The starting design was a 64-residue helical minibinder directed at a DUF488 family protein from a Dehalococcoidia bacterium. All structures and binding effects described here, however plausible, were computed rather than measured.

Target sequence: MTEQSEVHIETGSVYHPPDEPFPRLLVMRRWPRGVAKGAVDQWERDLGPSDELRKAYLAGEVDWPAFASRYRAEMAERLSLVAWAAGMARTTGVTLLCGSHPESECHRSILADLIREYLTAEG

Starting design: MSKEEKRELLIDLYGALFAFAWNNGKYDEEAKKALNEMRKAIDEGDEDKAFDIFVKEFKKRLSQ

This is the structural model for those sequences.
């Protein structure tokens, strides 16, 4: 078993979390309804989309491609936090949780891509 | 060291403490609470408090 340099990133709904042994990061600005504190290891509010962007998406004012583009721009302003999550992915692994339905698109997949892009750029 | 440089260092120390506790089977409810308190102090800009928590918890985890 290789002990170094492996990157482990899982994503899932906080309501249907993957059964993985990695730290669980809740990447939402607001704590989702019905989720116990024990379901989350670290609450990363600033890795979630802004309330403004989330509300715009839920209101239908922004479609998914526009949401994804704006979310990436928001995360570019918080690169140190993305870098931290990338470090965790490399050291402990990480599970990225948000509260979206299985039928809905969720920023957790975009964040996973950003983490992988960050690690690739570092080499 | 600038305030921004201190914050970046503290985030690195937080990550190192988290990984140390997690990978060595020392991540329990006390460790989780201390890590959350350290991270809250970092986010609030209370660098002295964050560092004090780091030192206390790192020493504690080394002795386990």
């Amino acid at each position: 078993m290789t002990e170094q340099s492996e990157v482990h990133i899982e994503t899932g709904s906080v309501y249907h979390p993957p059964d993985e042994p990695f730290p669980r990061l809740l990447v939402m600005r607001r704590w989702p309804r019905g989720v116990a504190k024990g379901a989350v290891d670290q609450w990363e509010r600033d890795l979630g989309p802004s309330d403004e962007l989330r509300k715009a998406y839920l209101a239908g004012e922004v479609d998914w491609p526009a949401f994804a583009s704006r979310y990436r721009a928001e995360m570019a302003e918080r690169l140190s936090l993305v870098a931290w999550a990338a470090g965790m992915a490399r050291t402990t692994g990480v599970t990225l949780l948000c509260g979206s339905h299985p039928e809905s698109e969720c920023h957790r997949s975009i964040l996973a891509d950003l983490i992988r892009e960050y690690l690739t750029a570092e080499g | 060291m600038s305030k921004e440089e201190k914050r970046e260092l503290l985030i690195d120390l937080y990550g190192a403490l988290f990984a140390f506790a997690w990978n060595n089977g020392k991540y329990d409810e006390e460790a989780k609470k201390a890590l959350n308190e350290m991270r809250k102090a970092i986010d609030e800009g209370d660098e002295d408090k964050a560092f004090d928590i780091f030192v206390k918890e790192f020493k504690k985890r080394l002795s386990q």

The binder's first helix laid Ile11 and Tyr14 against target Trp84, Phe18 against target Pro23 and Met88, and Trp22 against target Phe22, Pro23, Asp41 and Thr92. Binder Tyr27, in a loop, and Lys32, in the second helix, met target Asp41, while binder Arg39 formed a salt bridge with target Glu44. Each design was compared with the reference, the best design up to that point.

## Design 1

The binder's first helix received two edits, tyrosine 14 to threonine and glycine 15 to valine. Tyr14 had packed against target Trp84 and hydrogen-bonded to Gln42, while Gly15 only grazed Trp84 and Met88. The design was predicted to bind more tightly and became the reference. Thr14 kept the Trp84 contact, and Val15 lay against target Trp84, Gly87 and Thr91. Valine may have filled space that glycine left empty, although the two edits were not separated.

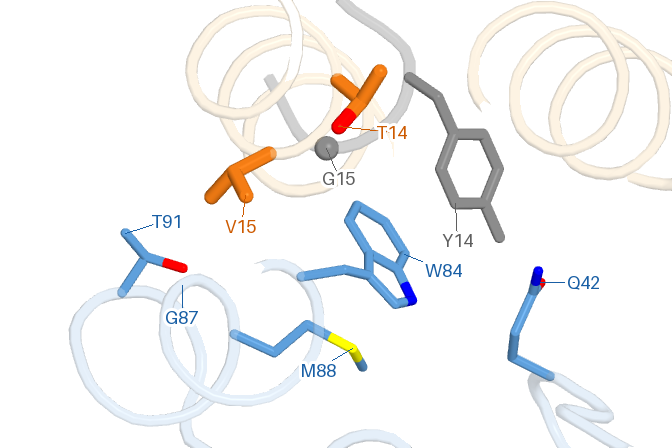
Tyrosine 14 to threonine and glycine 15 to valine near target Gln42, Trp84, Gly87, Met88 and Thr91, with old side chains gray, new ones orange and target residues blue. The close-ups each come from a single predicted structure, whose polar contacts are dashed; some don't hold up in repeat predictions, and the text doesn't count them.

## Design 2

The edit was lysine 32 to glutamine, at a second-helix position that now only brushed target Val40, Asp41 and Gln42. Predicted binding was essentially unchanged, and the edit was not kept. Gln32 hydrogen-bonded to the Asp41 backbone, but a polar contact at the rim probably gains little over bonding to water.

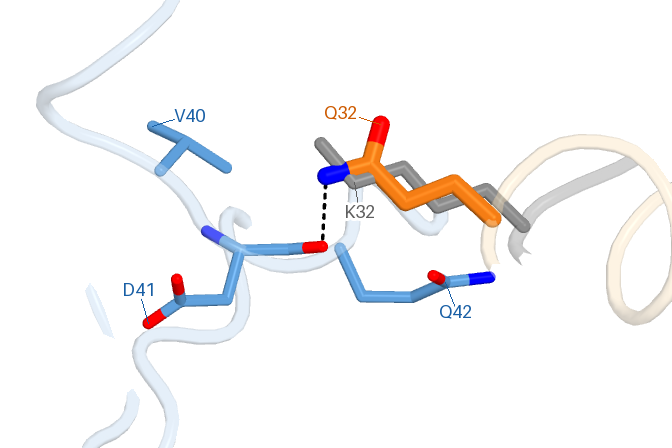
Lysine 32 to glutamine beside target Val40, Asp41 and Gln42.

## Design 3

Phenylalanine 18 to tyrosine added a hydroxyl to a binder ring nestled among target Pro23, Trp84, Met88 and Thr92. The design was predicted to bind about as tightly as the reference, which stayed. Tyr18 hydrogen-bonded to Thr92 but left Pro23, and binder Ile11 lost target Ser80 and Ala83, so gains and losses may have cancelled.

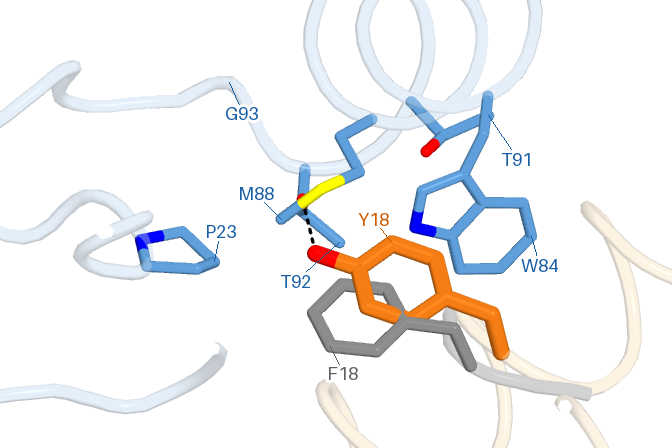
Phenylalanine 18 to tyrosine among target Pro23, Trp84, Met88 and Thr92.

## Design 4

Leucine 35 to threonine shortened a second-helix side chain that rested on target Trp84. No appreciable change in binding was predicted, and leucine was retained. Thr35 hardly reached target Gln42 or Trp84, suggesting that the leucine contact contributed little here.

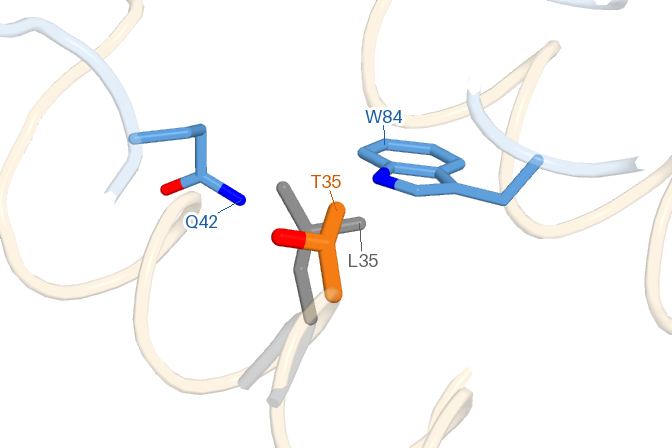
Leucine 35 to threonine near target Gln42 and Trp84.

## Design 5

Tyrosine 27 to glutamate was combined with asparagine 36 to glutamate. Both original residues hydrogen-bonded to target Gln42, and Tyr27 also lay against Asp41 and bonded to its backbone. This design was predicted to bind more weakly and was set aside. Neither glutamate held a steady contact. The lost bonds, or added negative charge near the target's acidic Asp41 and Glu44, could have been responsible.

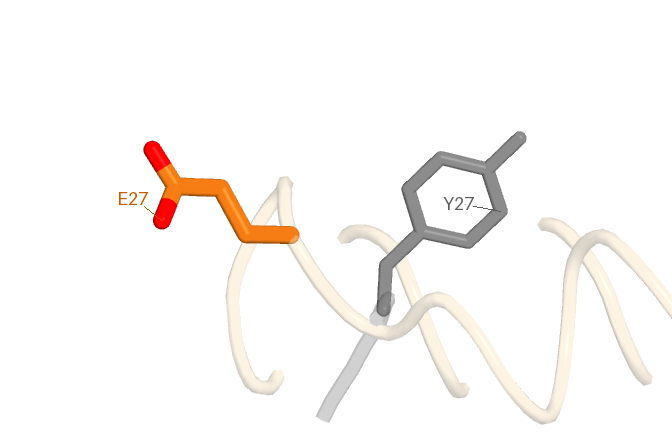
Tyrosine 27 to glutamate, with the old binder laid onto the new pose and no target residue close enough to draw.

## Design 6

Threonine 14 to glycine removed a binder side chain that packed against target Trp84. The design was predicted to bind much more tightly and became the reference. Gly14 scarcely met Trp84, but binder Ile42 now packed against that ring, and binder Arg39 reached target Gln42 and Leu81. Although glycine usually destabilizes helices, the room it made probably let the second helix settle around Trp84.

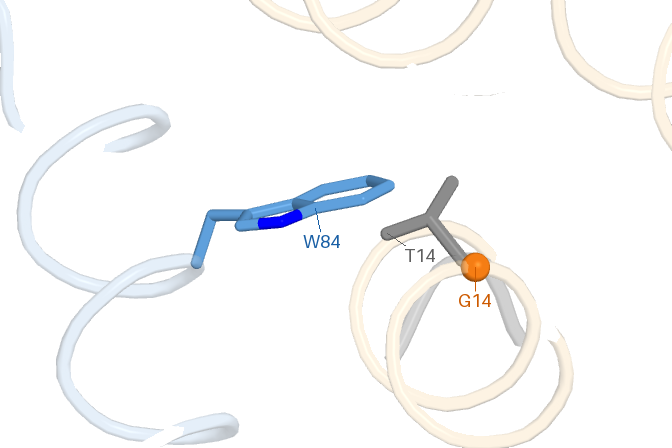
Threonine 14 to glycine beside target Trp84.

## Design 7

Aspartate 12 to glutamate lengthened a first-helix residue that formed a salt bridge with target Arg90. Predicted binding stayed level, so the reference stood. Glu12 found no steady partner, implying that the bridge was dispensable, as exposed charge pairs often are.

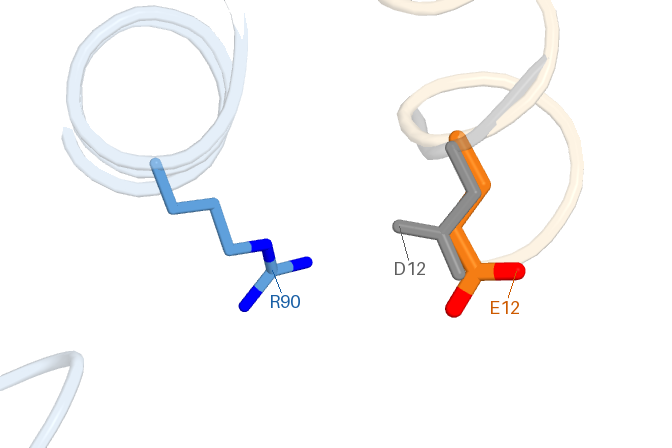
Aspartate 12 to glutamate near target Arg90.

## Design 8

The binder edits were valine 15 to alanine and asparagine 23 to valine. Val15 had packed against target Trp84 and Gly87, whereas Asn23 merely skimmed Thr92. Much weaker binding was predicted, and both edits were dropped. Ala15 reached only Gly87, and Val23 made no lasting contact. Lost packing on Trp84 was a likely cause, though an effect at position 23 could not be excluded.

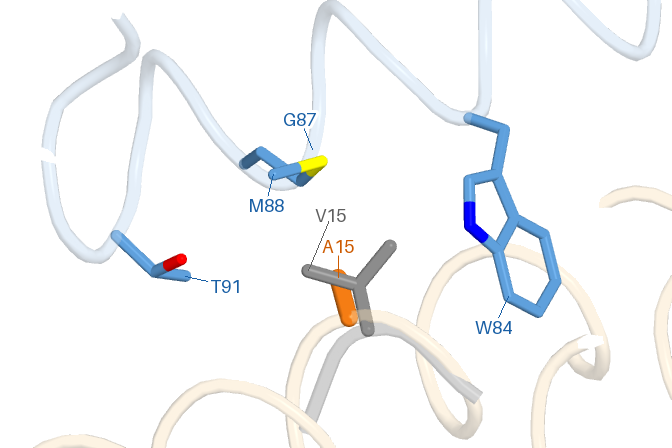
Valine 15 to alanine near target Trp84, Gly87, Met88 and Thr91.

## Design 9

Arginine 7 to lysine accompanied arginine 39 to lysine. Binder Arg7 lightly touched target Ser80, while Arg39 hydrogen-bonded to Gln42, paired with Glu44 and lay against Leu81 and Trp84. The design was predicted to bind about equally well and was not adopted. Lys7 still brushed Ser80, and Lys39 kept all but the Leu81 contact, consistent with conservative swaps that preserved charge.

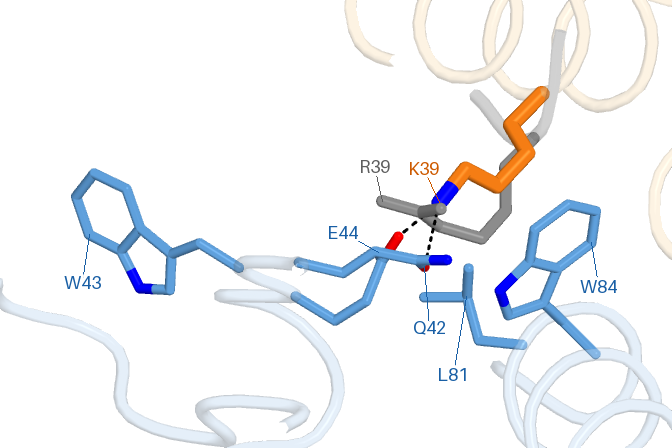
Arginine 39 to lysine near target Gln42, Glu44, Leu81 and Trp84.

## Design 10

This design carried tryptophan 22 to leucine and isoleucine 42 to lysine. Binder Trp22 had covered target Pro23, Asp41 and Thr92, and binder Ile42 had leaned on Trp84. It was predicted to bind far more weakly and was discarded. No reliable placement on the target emerged, so new contacts could not be read. Either shrinking the broad ring or putting a charge beside Trp84 might have disrupted the fit.

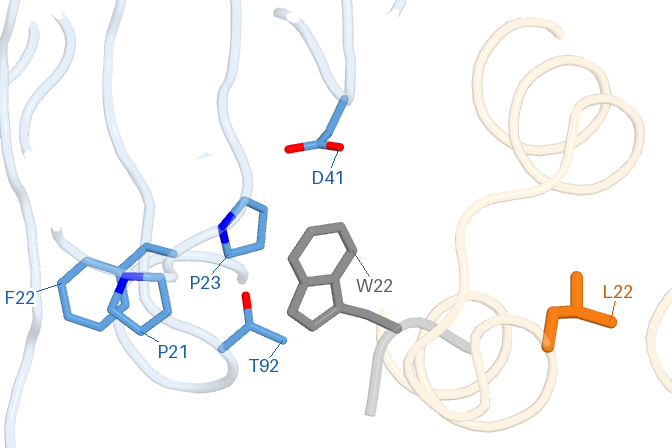
Tryptophan 22 to leucine, laid onto the earlier pose, near target Phe22, Pro23, Asp41 and Thr92.

## Design 11

Tyrosine 27 to lysine was paired with leucine 35 to valine. Binder Tyr27 had packed against target Asp41 and bonded to its backbone, and Leu35 had touched Trp84. The prediction was for much weaker binding, leaving the reference in place. Val35 still met Trp84, but Lys27 left Asp41 and sat near the like-charged target Arg24. Since threonine had been tolerated at position 35, losing the tyrosine seemed the likelier cause.

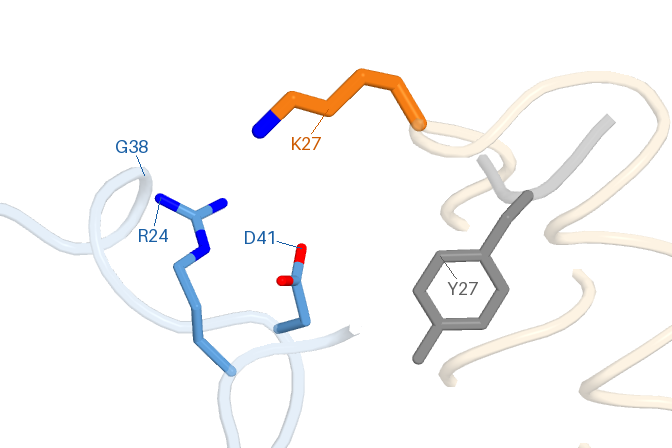
Tyrosine 27 to lysine, with the old binder laid onto the new pose, near target Arg24, Gly38 and Asp41.

## Design 12

Glutamate 8 to aspartate shortened a first-helix acid lying close to another acid, target Glu122. The design was predicted to bind much as before and was not kept. Asp8 had no steady contact, so any repulsion it relieved was probably minor.

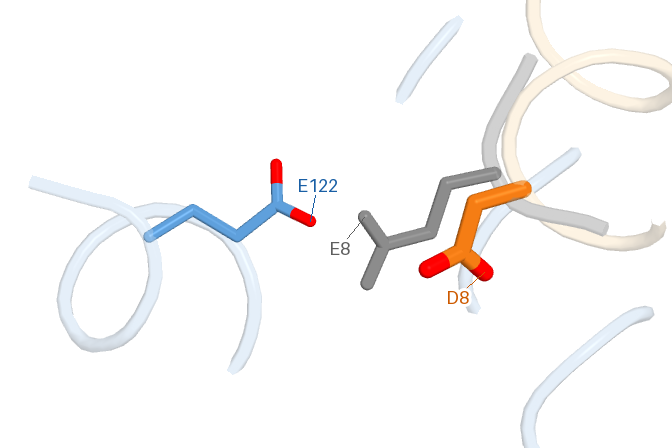
Glutamate 8 to aspartate near target Glu122.

## Design 13

Arginine 7 to lysine was tested with isoleucine 11 to phenylalanine. Binder Arg7 had grazed target Ser80, and Ile11 had fitted against Ser80 and Ala83. The pair was predicted to bind much more weakly and was rejected. Lys7 made no steady contact, Phe11 met Ser80 and Trp84, and binder Leu35 lost Trp84. As Lys7 had been tolerated earlier, the bulky ring probably crowded the site.

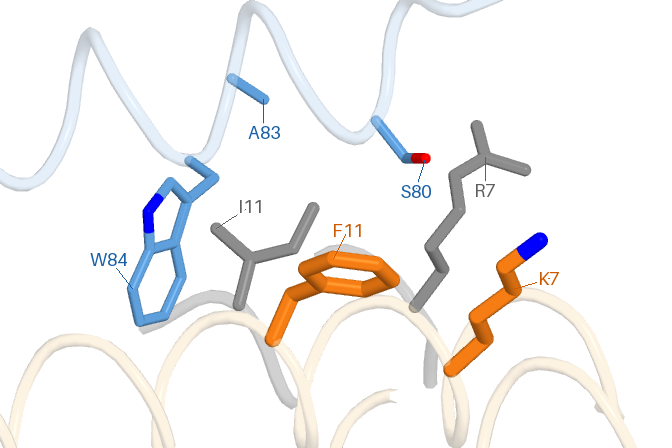
Isoleucine 11 to phenylalanine and arginine 7 to lysine near target Ser80, Ala83 and Trp84.

## Design 14

The edits were glutamate 8 to asparagine and arginine 39 to proline. Binder Glu8 had lain near target Glu122, and Arg39 had engaged Gln42, Glu44, Leu81 and Trp84. Predicted binding hardly moved, and neither edit was carried forward. Asn8 had no stable partner, and Pro39 retained only Trp84. The arginine's polar contacts thus appeared inessential, though the contacts did not explain why a helix-breaking proline was tolerated.

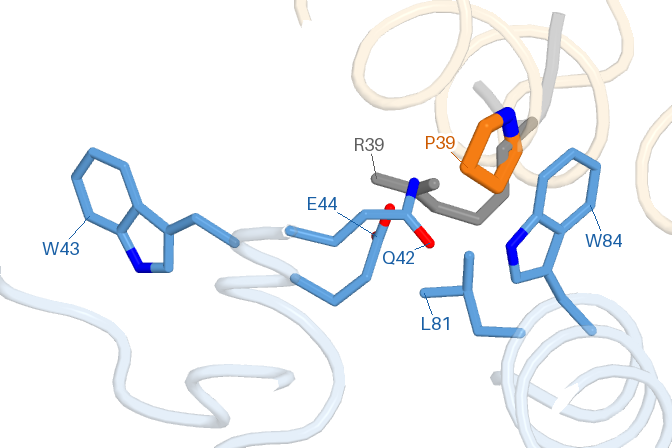
Arginine 39 to proline near target Gln42, Glu44, Leu81 and Trp84.

## Design 15

Phenylalanine 18 to tyrosine was combined with leucine 35 to tryptophan. Binder Phe18 had packed against target Pro23, Met88 and Thr92, and Leu35 against Trp84. The design was predicted to bind far more weakly and was not retained. Tyr18 shifted to target Gln42, Trp84 and Met88, while Trp35 met Trp84 and binder Arg39 lost it. Tyr18 alone had been neutral on an earlier reference, so crowding by Trp35 was plausible.

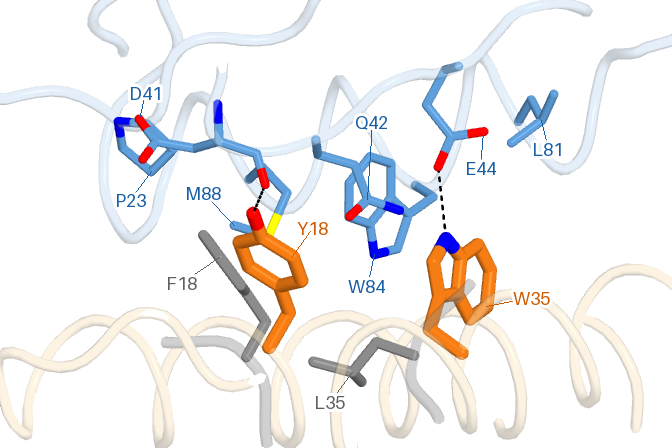
Phenylalanine 18 to tyrosine and leucine 35 to tryptophan near target Pro23, Gln42, Trp84 and Met88.

## Design 16

Arginine 7 to lysine came with phenylalanine 18 to glutamine. Binder Arg7 had just reached target Ser80, and Phe18 had rested on Pro23, Met88 and Thr92. Tighter binding was predicted, and this design became the reference with both edits. Lys7 remained peripheral, whereas Gln18 hydrogen-bonded to target Gln42 and Trp84. An amide can both donate and accept hydrogen bonds, which may have suited these neighbors, but the glutamine was never tested alone.

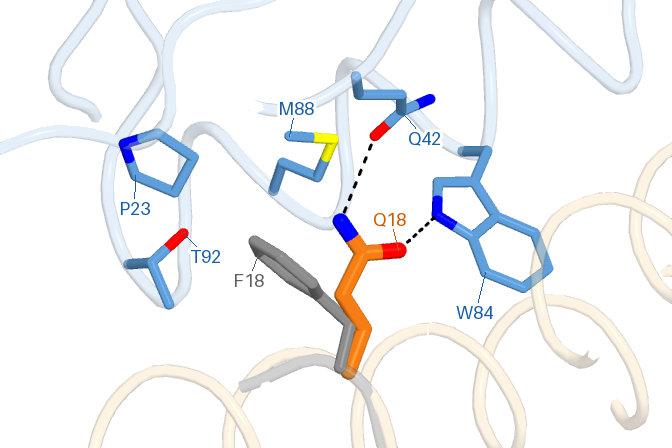
Phenylalanine 18 to glutamine among target Pro23, Gln42, Trp84, Met88 and Thr92.

## Design 17

Alanine 19 to histidine was joined by tryptophan 22 to glutamate. Binder Ala19 had skimmed target Thr91 and Thr92, and Trp22 had spanned Phe22, Pro23, Asp41 and Thr92. The design was predicted to bind much more weakly and was dropped. Its position on the target was uncertain. Replacing a large ring with an acid near Asp41 was a plausible cause, although histidine might also have clashed.

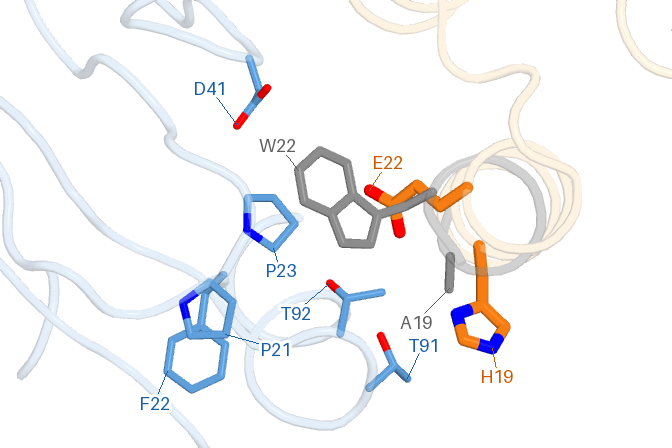
Tryptophan 22 to glutamate and alanine 19 to histidine near target Phe22, Pro23, Asp41, Thr91 and Thr92.

## Design 18

The binder edits were valine 15 to threonine and lysine 32 to glutamate. Val15 had sat against target Trp84 and Gly87, and Lys32 had brushed Val40 and Asp41. Far weaker binding was predicted, so the reference held. No dependable pose was found. Threonine may have put a hydroxyl into a nonpolar contact, or glutamate may have been repelled by Asp41.

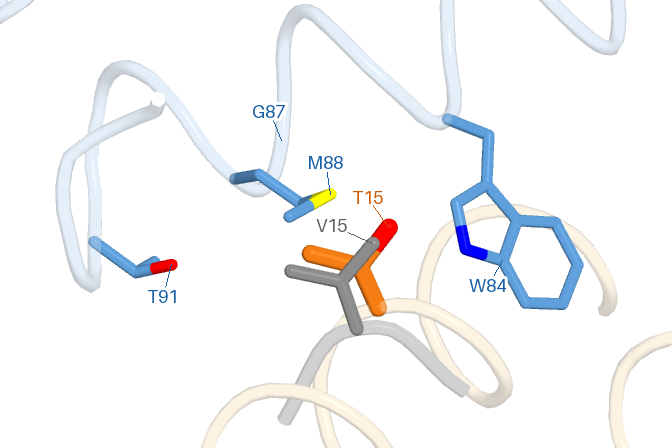
Valine 15 to threonine near target Trp84, Gly87, Met88 and Thr91.

## Design 19

Glycine 14 to phenylalanine was paired with valine 15 to phenylalanine. Binder Gly14 had only grazed target Trp84, while Val15 packed against Trp84 and Gly87. This design was predicted to bind much more weakly and was not kept. Both rings met Trp84, and Phe15 also reached Gly87, Met88 and Thr91. However, binder Ile11 lost target Ser80 and Ala83, and Gln18 lost Gln42, suggesting that the added bulk displaced the helix.

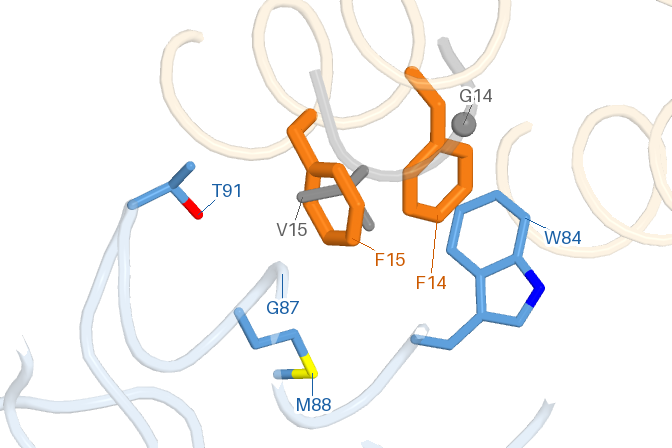
Glycine 14 to phenylalanine and valine 15 to phenylalanine near target Trp84, Gly87, Met88 and Thr91.

## Final design and target preferences

Design 16 was the best overall, carrying arginine 7 to lysine, tyrosine 14 to glycine, glycine 15 to valine and phenylalanine 18 to glutamine. It was predicted to bind much more tightly than the starting design, with a confidently modelled interface.

Final sequence: MSKEEKKELLIDLGVALQAFAWNNGKYDEEAKKALNEMRKAIDEGDEDKAFDIFVKEFKKRLSQ

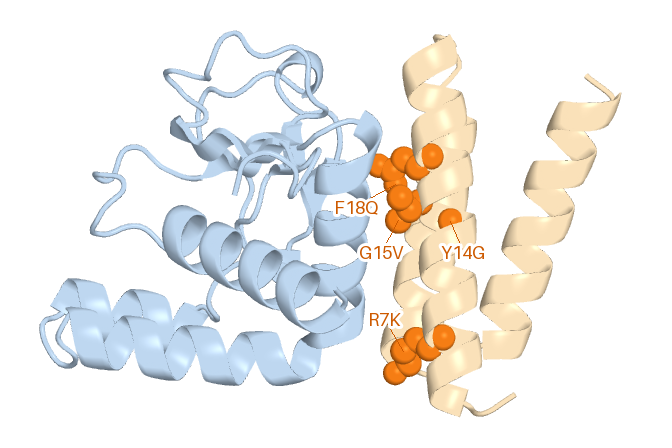
The whole final complex, with the target pale blue, the binder pale orange and side chains that differ from the start shown as orange spheres.

The predictions favored a close fit around target Trp84, with binder Ile11, Val15, Leu35, Arg39 and Ile42 surrounding the ring. The clearest preference was for glycine at binder position 14. Evidence from paired edits also favored medium-sized nonpolar side chains at 11, 15 and 42, glutamine at 18 to bond with target Gln42 and Trp84, and the aromatic Trp22 and Tyr27 against the target loops bearing Pro23 and Asp41. Binder positions 7, 8, 12 and 39 tolerated change, and the salt bridges from 12 and 39 appeared optional.

On the same paired evidence, the predictions argued against large rings at binder positions 11, 14, 15 and 35, alanine or threonine at 15, charged residues at 22, 27 and 42, and added acids facing target Asp41.